The target, a DUF4325 domain-containing protein from the Parcubacteria group: MGKTFIFNKERRGFYERMFRGINFLNFMIIELKKFGLTLTSRDDGREALAAFKPSLNNVSEHETIEIHFSGVNTFSPSWGDEFITPLFQIFGERLILVDMNNLSVQATINLLERIHKIKFNVA

The starting binder, a nanobody: QVQLVESGGGLVQPGGRLRLSCAASGFTKPPYRMQWYRQSPGTERELVAAIYLSGGRTDYGDSVKGRFTISRDNAKTTVYLEMNSLKPEDTATYYCSAHLRGKYYWGRGTQVTVSS

A model of the two together, with the target as the first chain:
């Protein structure tokens, strides 16, 4: 084997038909830049999660959700607290934070960890 | 490039034990999670056990909880599956897998057969 399968929601039906009989891994990648590059409004964060919540039902038991911060210029505690914190409450260790090179992102995630007394999985 | 090589499979009697190993190489960054899946003929792959390499948290499929233990070495290049109290229903090909940046990497599998 050794081959890599990459699944995203836009191509899920295609992969299911193409790979009949293969165990289908339903994990998820959320690219935060698709909500904007300056993520600072609490209300916007709440609405982003609400709009995304129906898609969460597609994640298979035991599979992961990756949050990708690539491309995000500003990320505030208010936005993060309405989007990231509830996802951690649902997924726990299965929530993986990726591409956290931006200092605003690092500062916000560190603050959320302190406020909520939690430790995120950071890649 | 990336390679996952399983070893330790074999034939064992019910109630027996085995230890599977998976050696990972070719990763430039550590995987987020490594795991074991298994598959019997005519069935879909199911998760057996997973370990998150940051923090060391583990997860198990319901059918093996309490009997199997996943662990890793300090260098995070090898993961293990300790399999105790083996049952005929555990007969399957066991696959090592690693998850990194939205990709799952797979080994070629090692056969475990539990039979009288």
């Amino acid at each position: 084997m050794g081959k890599t399968f990459i699944f995203n929601k836009e191509r899920r039906g295609f992969y299911e038909r193409m790979f009949r009989g293969i165990n289908f891994l339903n994990f998820m990648i959320i690219e935060l830049k698709k909500f904007g590059l300056t993520l600072t409004s609490r209300d916007d964060g709440r609405e982003a999660l609400a709009a995304f919540k129906p898609s969460l039902n597609n994640v298979s038991e035991h599979e992961t959700i990756e949050i990708h911060f690539s491309g995000v210029n500003t990320f505030s505690p208010s936005w993060g607290d309405e989007f990231i914190t509830p996802l951690f409450q649902i997924f726990g260790e299965r929530l993986i934070l990726v591409d956290m090179n931006n200092l605003s992102v690092q500062a916000t995630i560190n603050l959320l960890e302190r406020i909520h007394k939690i430790k995120f999985n950071v890649a | 490039q990336v390679q996952l090589v399983e070893s330790g499979g074999g034939l064992v009697q019910p109630g027996g034990r085995l230890r599977l190993s998976c050696a990972a190489s070719g990763f430039t960054k550590p995987p987020y999670r490594m795991q074991w899946y298994r598959q019997s003929p005519g069935t879909e792959r199911e998760l057996v056990a997973a370990i998150y390499l940051s923090g060391g948290r583990t997860d198990y499929g319901d059918s093996v909880k309490g009997r199997f233990t996943i662990s890793r070495d300090n260098a995070k290049t090898t993961v293990y599956l300790e399999m105790n109290s083996l049952k005929p229903e555990d007969t399957a090909t066991y696959y090592c897998s690693a998850h990194l940046r939205g990709k799952y990497y797979w080994g070629r599998g090692t056969q475990v057969t539990v039979s009288s």

The site is a set of target strands and their adjoining loops. The binder's CDR1 lies against target T64, E66, I96 and V98, and CDR2 reaches H62, E93 and R94. CDR3 runs from target I6 and F27 across to D99, while the framework leans on N23 and L25. We number sequentially along each chain, without an antibody numbering scheme.

Every structure and every effect on binding here is a computed prediction, not a measurement. Mutations are always in the binder, and we compare each design with the best so far, the template.

## Design 1: CDR2 and CDR3

We begin with Y52I, S54D and R101N, and the modelled interaction gets weaker. In the template, binder Y52 rests against target E93 and R94, S54 grazes N121 and V122, and R101 forms a salt bridge with D99. The variant has no reliable pose, so we cannot say which change matters.

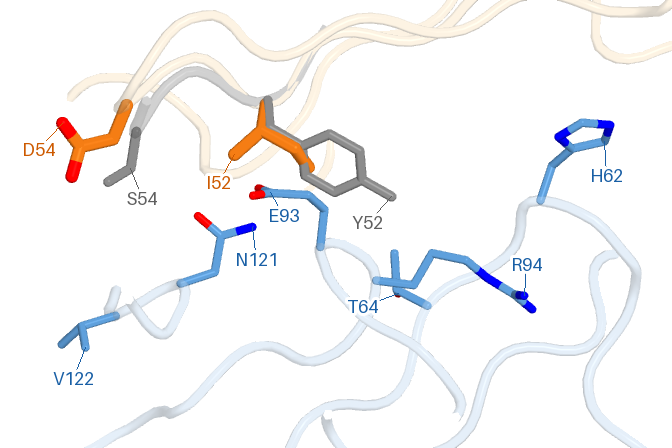
Y52I and S54D laid onto the template's pose, with old side chains gray, new ones orange, and target residues, including E93, R94 and N121, blue. The close-ups each come from a single predicted structure, whose polar contacts are dashed; the discussion ignores those that don't recur across predictions.

## Design 2: all three loops

Y32L, Y52H and R101N together are predicted to be damaging. Binder Y32 normally lies across target E66, I96, V98 and A123, a broad patch that leucine may cover less well. But the ring at 52 and the charge at 101 change too, and no dependable pose emerges to separate them.

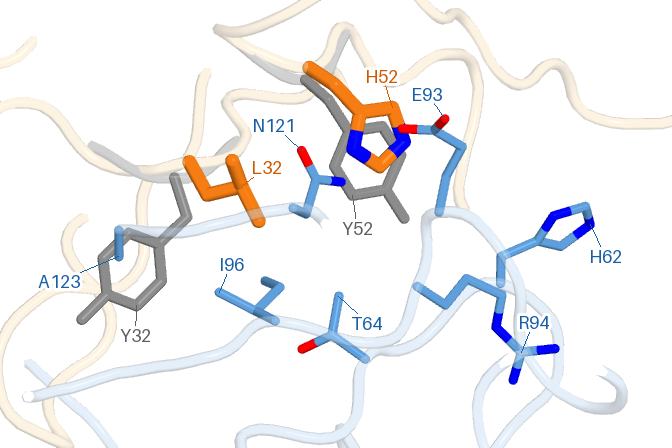
Y32L and Y52H on the template's pose, near target E93, R94, I96 and A123.

## Design 3: position 102

With G102F alone, the modelled interaction weakens. The binder's glycine makes a backbone hydrogen bond to target E66. Phenylalanine may crowd that close approach or restrict the backbone's shape, though without a trustworthy pose this remains an inference.

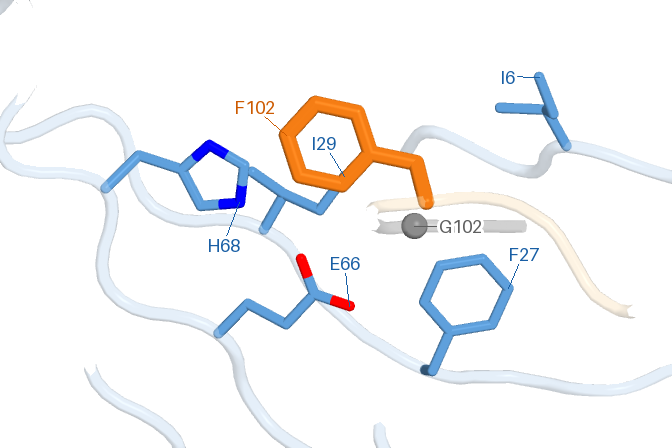
G102F on the template's pose, near target I6, F27 and E66.

## Design 4: positions 54, 101 and 105

The combination of S54Q, R101W and Y105S is predicted to be damaging. Binder S54 and Y105 only brush the target, the latter at T4, while tryptophan at 101 gives up the salt bridge to target D99 and adds bulk. The variant cannot be placed with confidence, and the cause stays open.

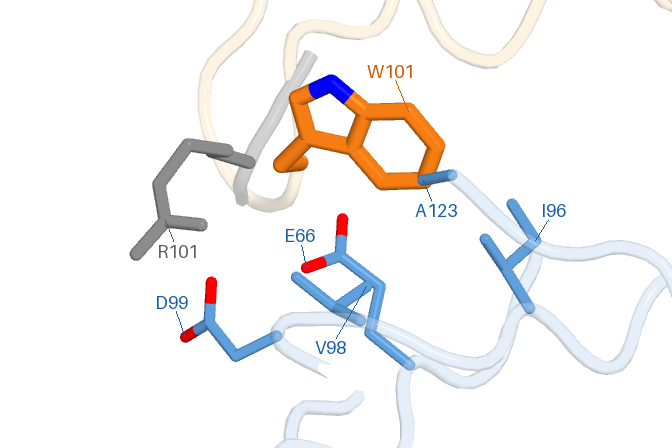
R101W on the template's pose, near target V98, D99 and A123.

## Design 5: positions 32, 52 and 102

Y32T, Y52F and G102R give a weaker modelled interaction, again with an uncertain pose. Threonine removes the binder's ring from target I96 and V98, and arginine replaces the glycine beside E66. Phenylalanine keeps the ring facing E93 and R94, but we cannot read its own effect here.

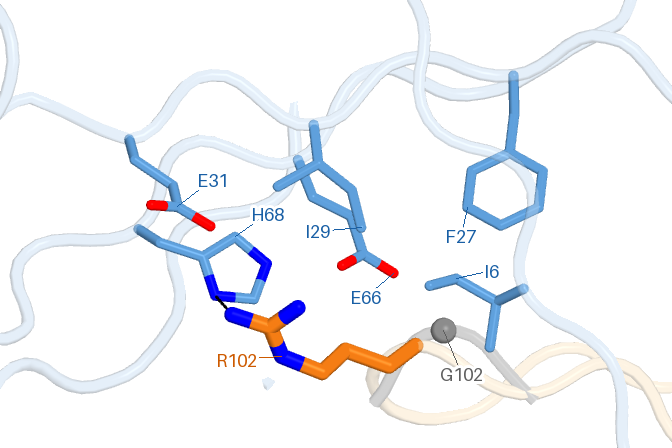
G102R among target I6, F27, E31 and E66.

## Design 6: positions 32, 52 and 101

Next come Y32K, Y52R and R101M, which prove damaging in the prediction. Flexible, positive side chains replace the binder's tyrosines facing target I96 and R94, and methionine cannot pair with D99. The lost aromatic packing is a plausible cost, but there is no convincing pose to check.

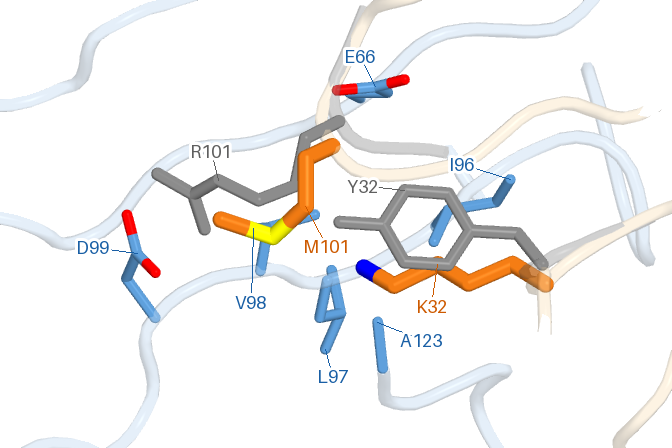
Y32K and R101M on the template's pose, near target E66, I96, V98 and D99.

## Design 7: positions 52, 99 and 104

With Y52F, H99L and Y104E, the modelled interaction gets stronger, and this becomes the template. The pose shifts. Binder F52 keeps target E93 and R94 and adds T64. Binder H99 had hydrogen bonded to target T64 and E66, whereas L99 lies against N26. Binder Y104 had contacted target L25, F27 and E63, whereas E104 touches F24 and hydrogen bonds to the backbone of N26.

Binder Y32 leaves target V98 and takes over the hydrogen bonds to T64 and E66, while binder R33 loses its salt bridge to target E63. Leucine may free those polar partners for the tyrosine, but no single mutation can claim the gain.

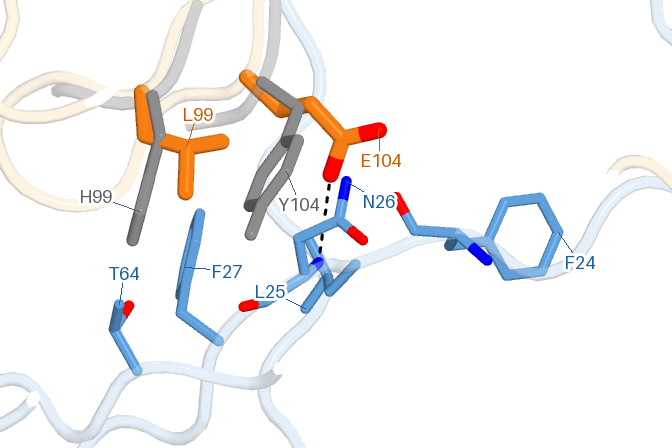
Y104E and H99L near target F24, N26 and T64, with the old binder laid onto the new pose.

## Design 8: position 101

R101P is predicted to be highly advantageous, and we carry it forward. The binder's arginine touched target V98 and paired with D99. Proline gives up that salt bridge and nestles against V98 and A123. Elsewhere, binder F52 gains target I96, and binder D59 hydrogen bonds to target H62. A compact ring probably suits this nonpolar patch, and it may also hold CDR3 in shape.

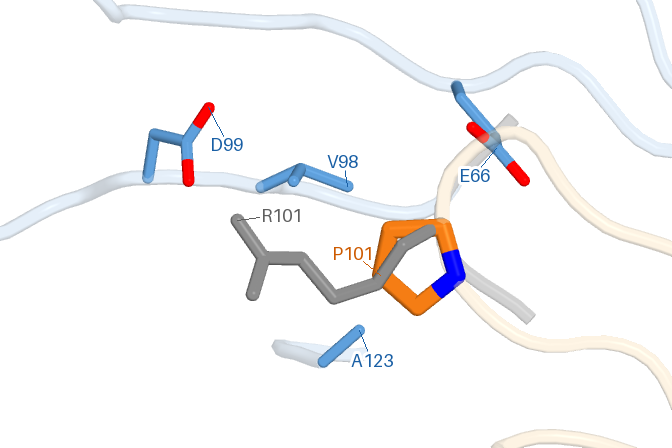
R101P beside target V98, D99 and A123.

## Design 9: position 99

Shortening a side chain with L99V weakens the modelled interaction. The binder's leucine now only skims target N26, F27 and T64. Valine packs against F27, as does binder E104, while binder F52 loses target I96. These small changes do not clearly explain the result.

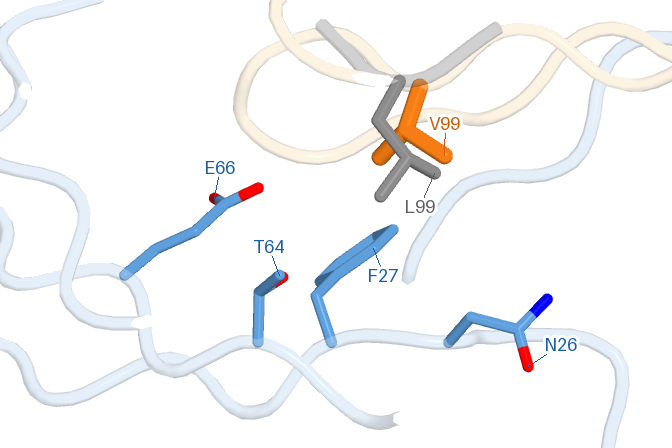
L99V near target N26, F27 and T64.

## Design 10: position 103

K103S is predicted to be tolerated, with no real gain, so the template stays. The binder's lysine makes only glancing contact with target F7, N8 and F27, and serine still grazes F7 and F27. Neither length nor charge seems important here. Binder F52 again loses target I96, so that loss alone probably does not explain design 9.

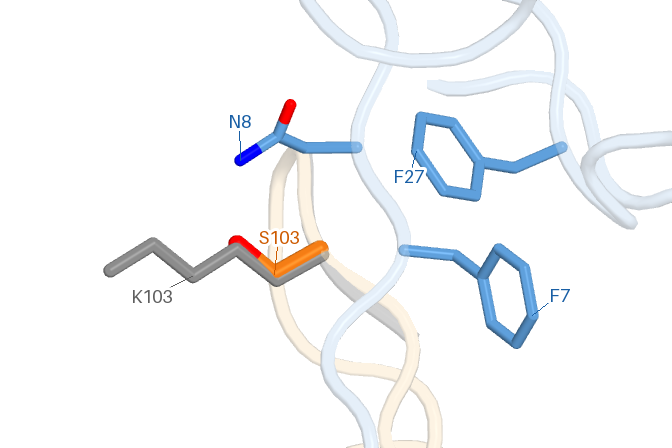
K103S near target F7, N8 and F27.

## Design 11: position 55

G55S leaves the modelled interaction about the same and is not kept. The binder's glycine has no steady partner, while serine hydrogen bonds to target E93. Such a bond may simply replace one to water, and so add little.

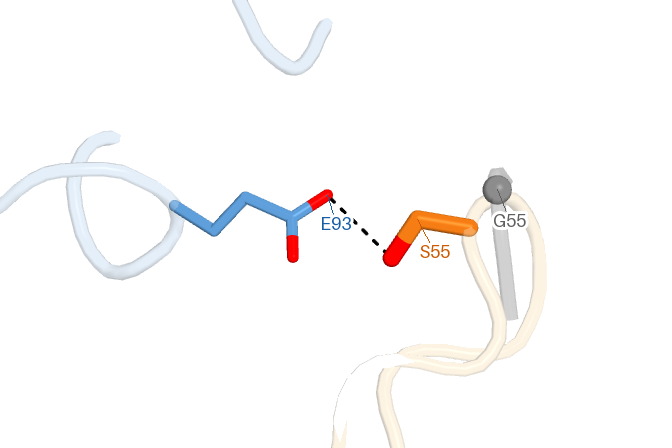
G55S beside target E93.

## Design 12: position 52

Under F52R, the modelled interaction becomes far weaker, and no credible pose remains. The binder's phenylalanine sits among target T64, E93, R94 and I96. Arginine could in principle pair with E93, but it removes the flat nonpolar ring and brings positive charge near R94, which may explain the cost.

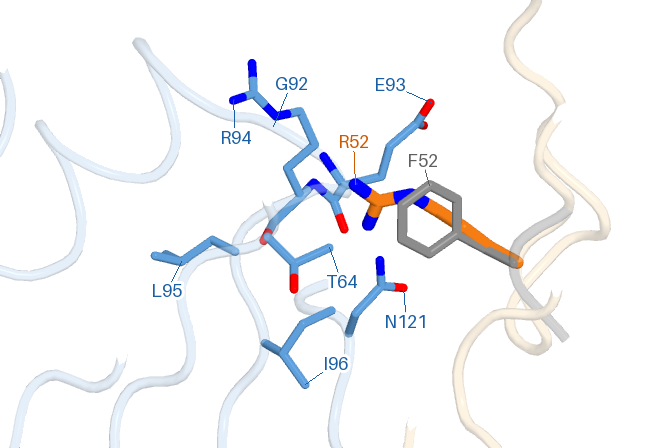
F52R on the template's pose, near target T64, E93, R94 and I96.

## Design 13: position 105

The prediction finds Y105T damaging. In this template, binder Y105 lies on target T4 and I6. Threonine makes no lasting contact, and the pose shifts. A long side chain seems necessary to reach this strand.

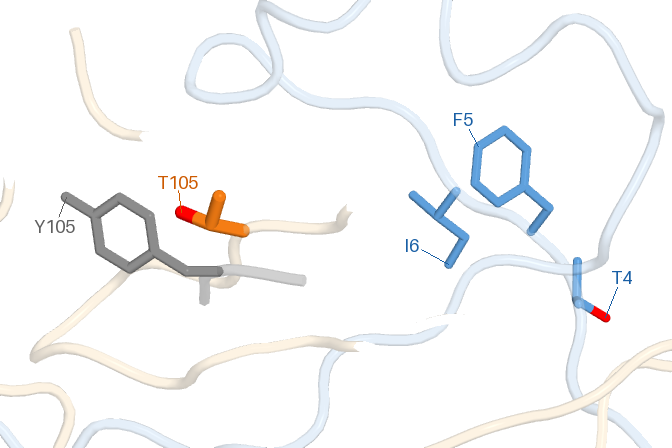
Y105T near target T4, F5 and I6.

## Design 14: positions 54, 57 and 103

S54K, R57Y and K103S together strengthen the modelled interaction, giving us a new template. Binder S54 only brushed target N121, while the longer lysine hydrogen bonds to the backbone of V122. Binder Y57 rests on target E93, as the arginine did, and S103 remains marginal. Since K103S alone was neutral, the gain probably comes from CDR2, though we cannot divide it between those mutations.

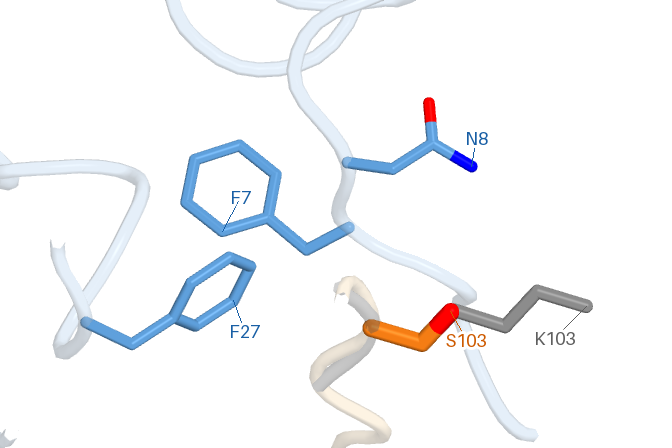
K103S near target F7, N8 and F27.

## Design 15: three changes in CDR3

P101I, E104H and Y105M are predicted to be severely damaging. Yet binder I101 still touches target V98 and A123, and M105 still covers T4 and I6. Binder H104 keeps its hydrogen bonds with target F7 and the N26 side chain, trading the backbone of N26 for that of F24. The contacts hardly explain so large a drop. Losing proline's rigidity is one candidate, but these mutations are not tested separately.

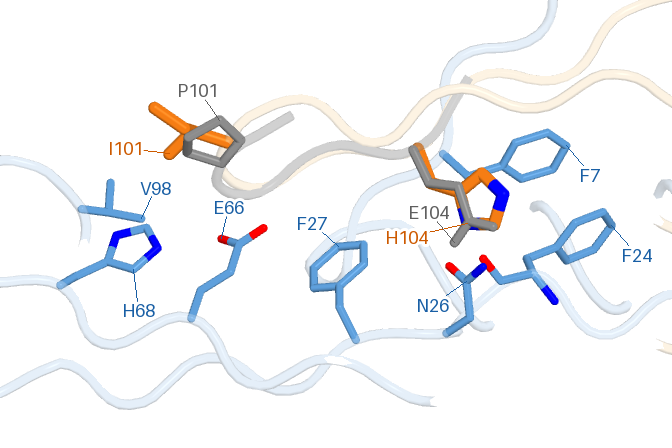
E104H and P101I near target F7, F24, N26 and V98.

## Design 16: position 32

Y32F makes the modelled interaction weaker. The binder's ring still lies against target E66, I96 and A123, but it loses contact with T64 and the hydrogen bond to E66. Binder D62 also moves near the like-charged target E61. Since only a hydroxyl is removed, its hydrogen bonds to T64 and E66 appear to matter.

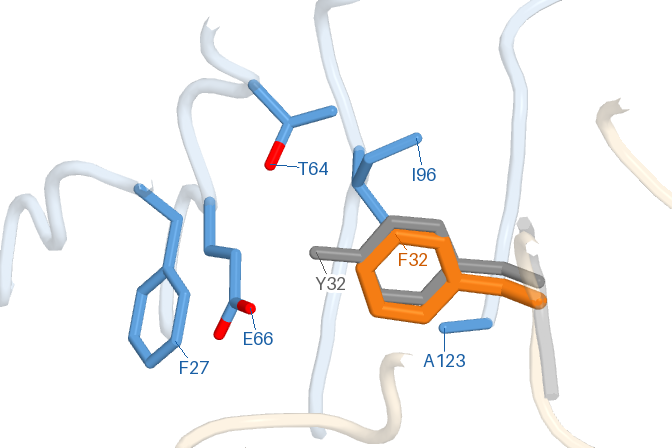
Y32F among target T64, E66, I96 and A123.

## What this target wants

The best is design 14, carrying Y52F, S54K, R57Y, H99L, R101P, K103S and Y104E. Its interface is modelled with confidence, and its predicted interaction is far stronger than at the start.

Its sequence: QVQLVESGGGLVQPGGRLRLSCAASGFTKPPYRMQWYRQSPGTERELVAAIFLKGGYTDYGDSVKGRFTISRDNAKTTVYLEMNSLKPEDTATYYCSALLPGSEYWGRGTQVTVSS

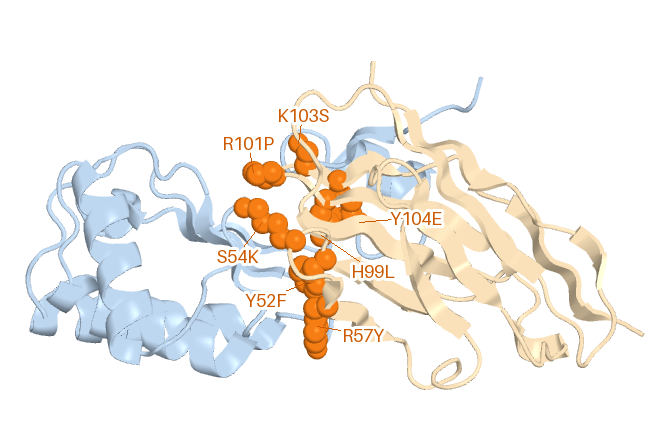
The final complex, with the target pale blue, the binder pale orange, and side chains that differ from the start as orange spheres.

The predictions favor tyrosine at binder 32, offering a ring to target I96 and A123 and a hydroxyl to T64 and E66. They favor phenylalanine at binder 52, between target T64, E93, R94 and I96, and proline at binder 101, against target V98 and A123. Glycine suits binder 102 beside target E66, and tyrosine at binder 105 reaches target T4 and I6.

Binder E104, bonded to target F7 and N26, is supported only as part of a combination, as are binder K54 and Y57. Binder positions 55 and 103 tolerate serine.

The changes to avoid in the binder, on these predictions, are arginine at 52, bulk at 102, loss of the hydroxyl at 32, and shortening L99 or Y105. At this site, a close fit can count for more than a salt bridge.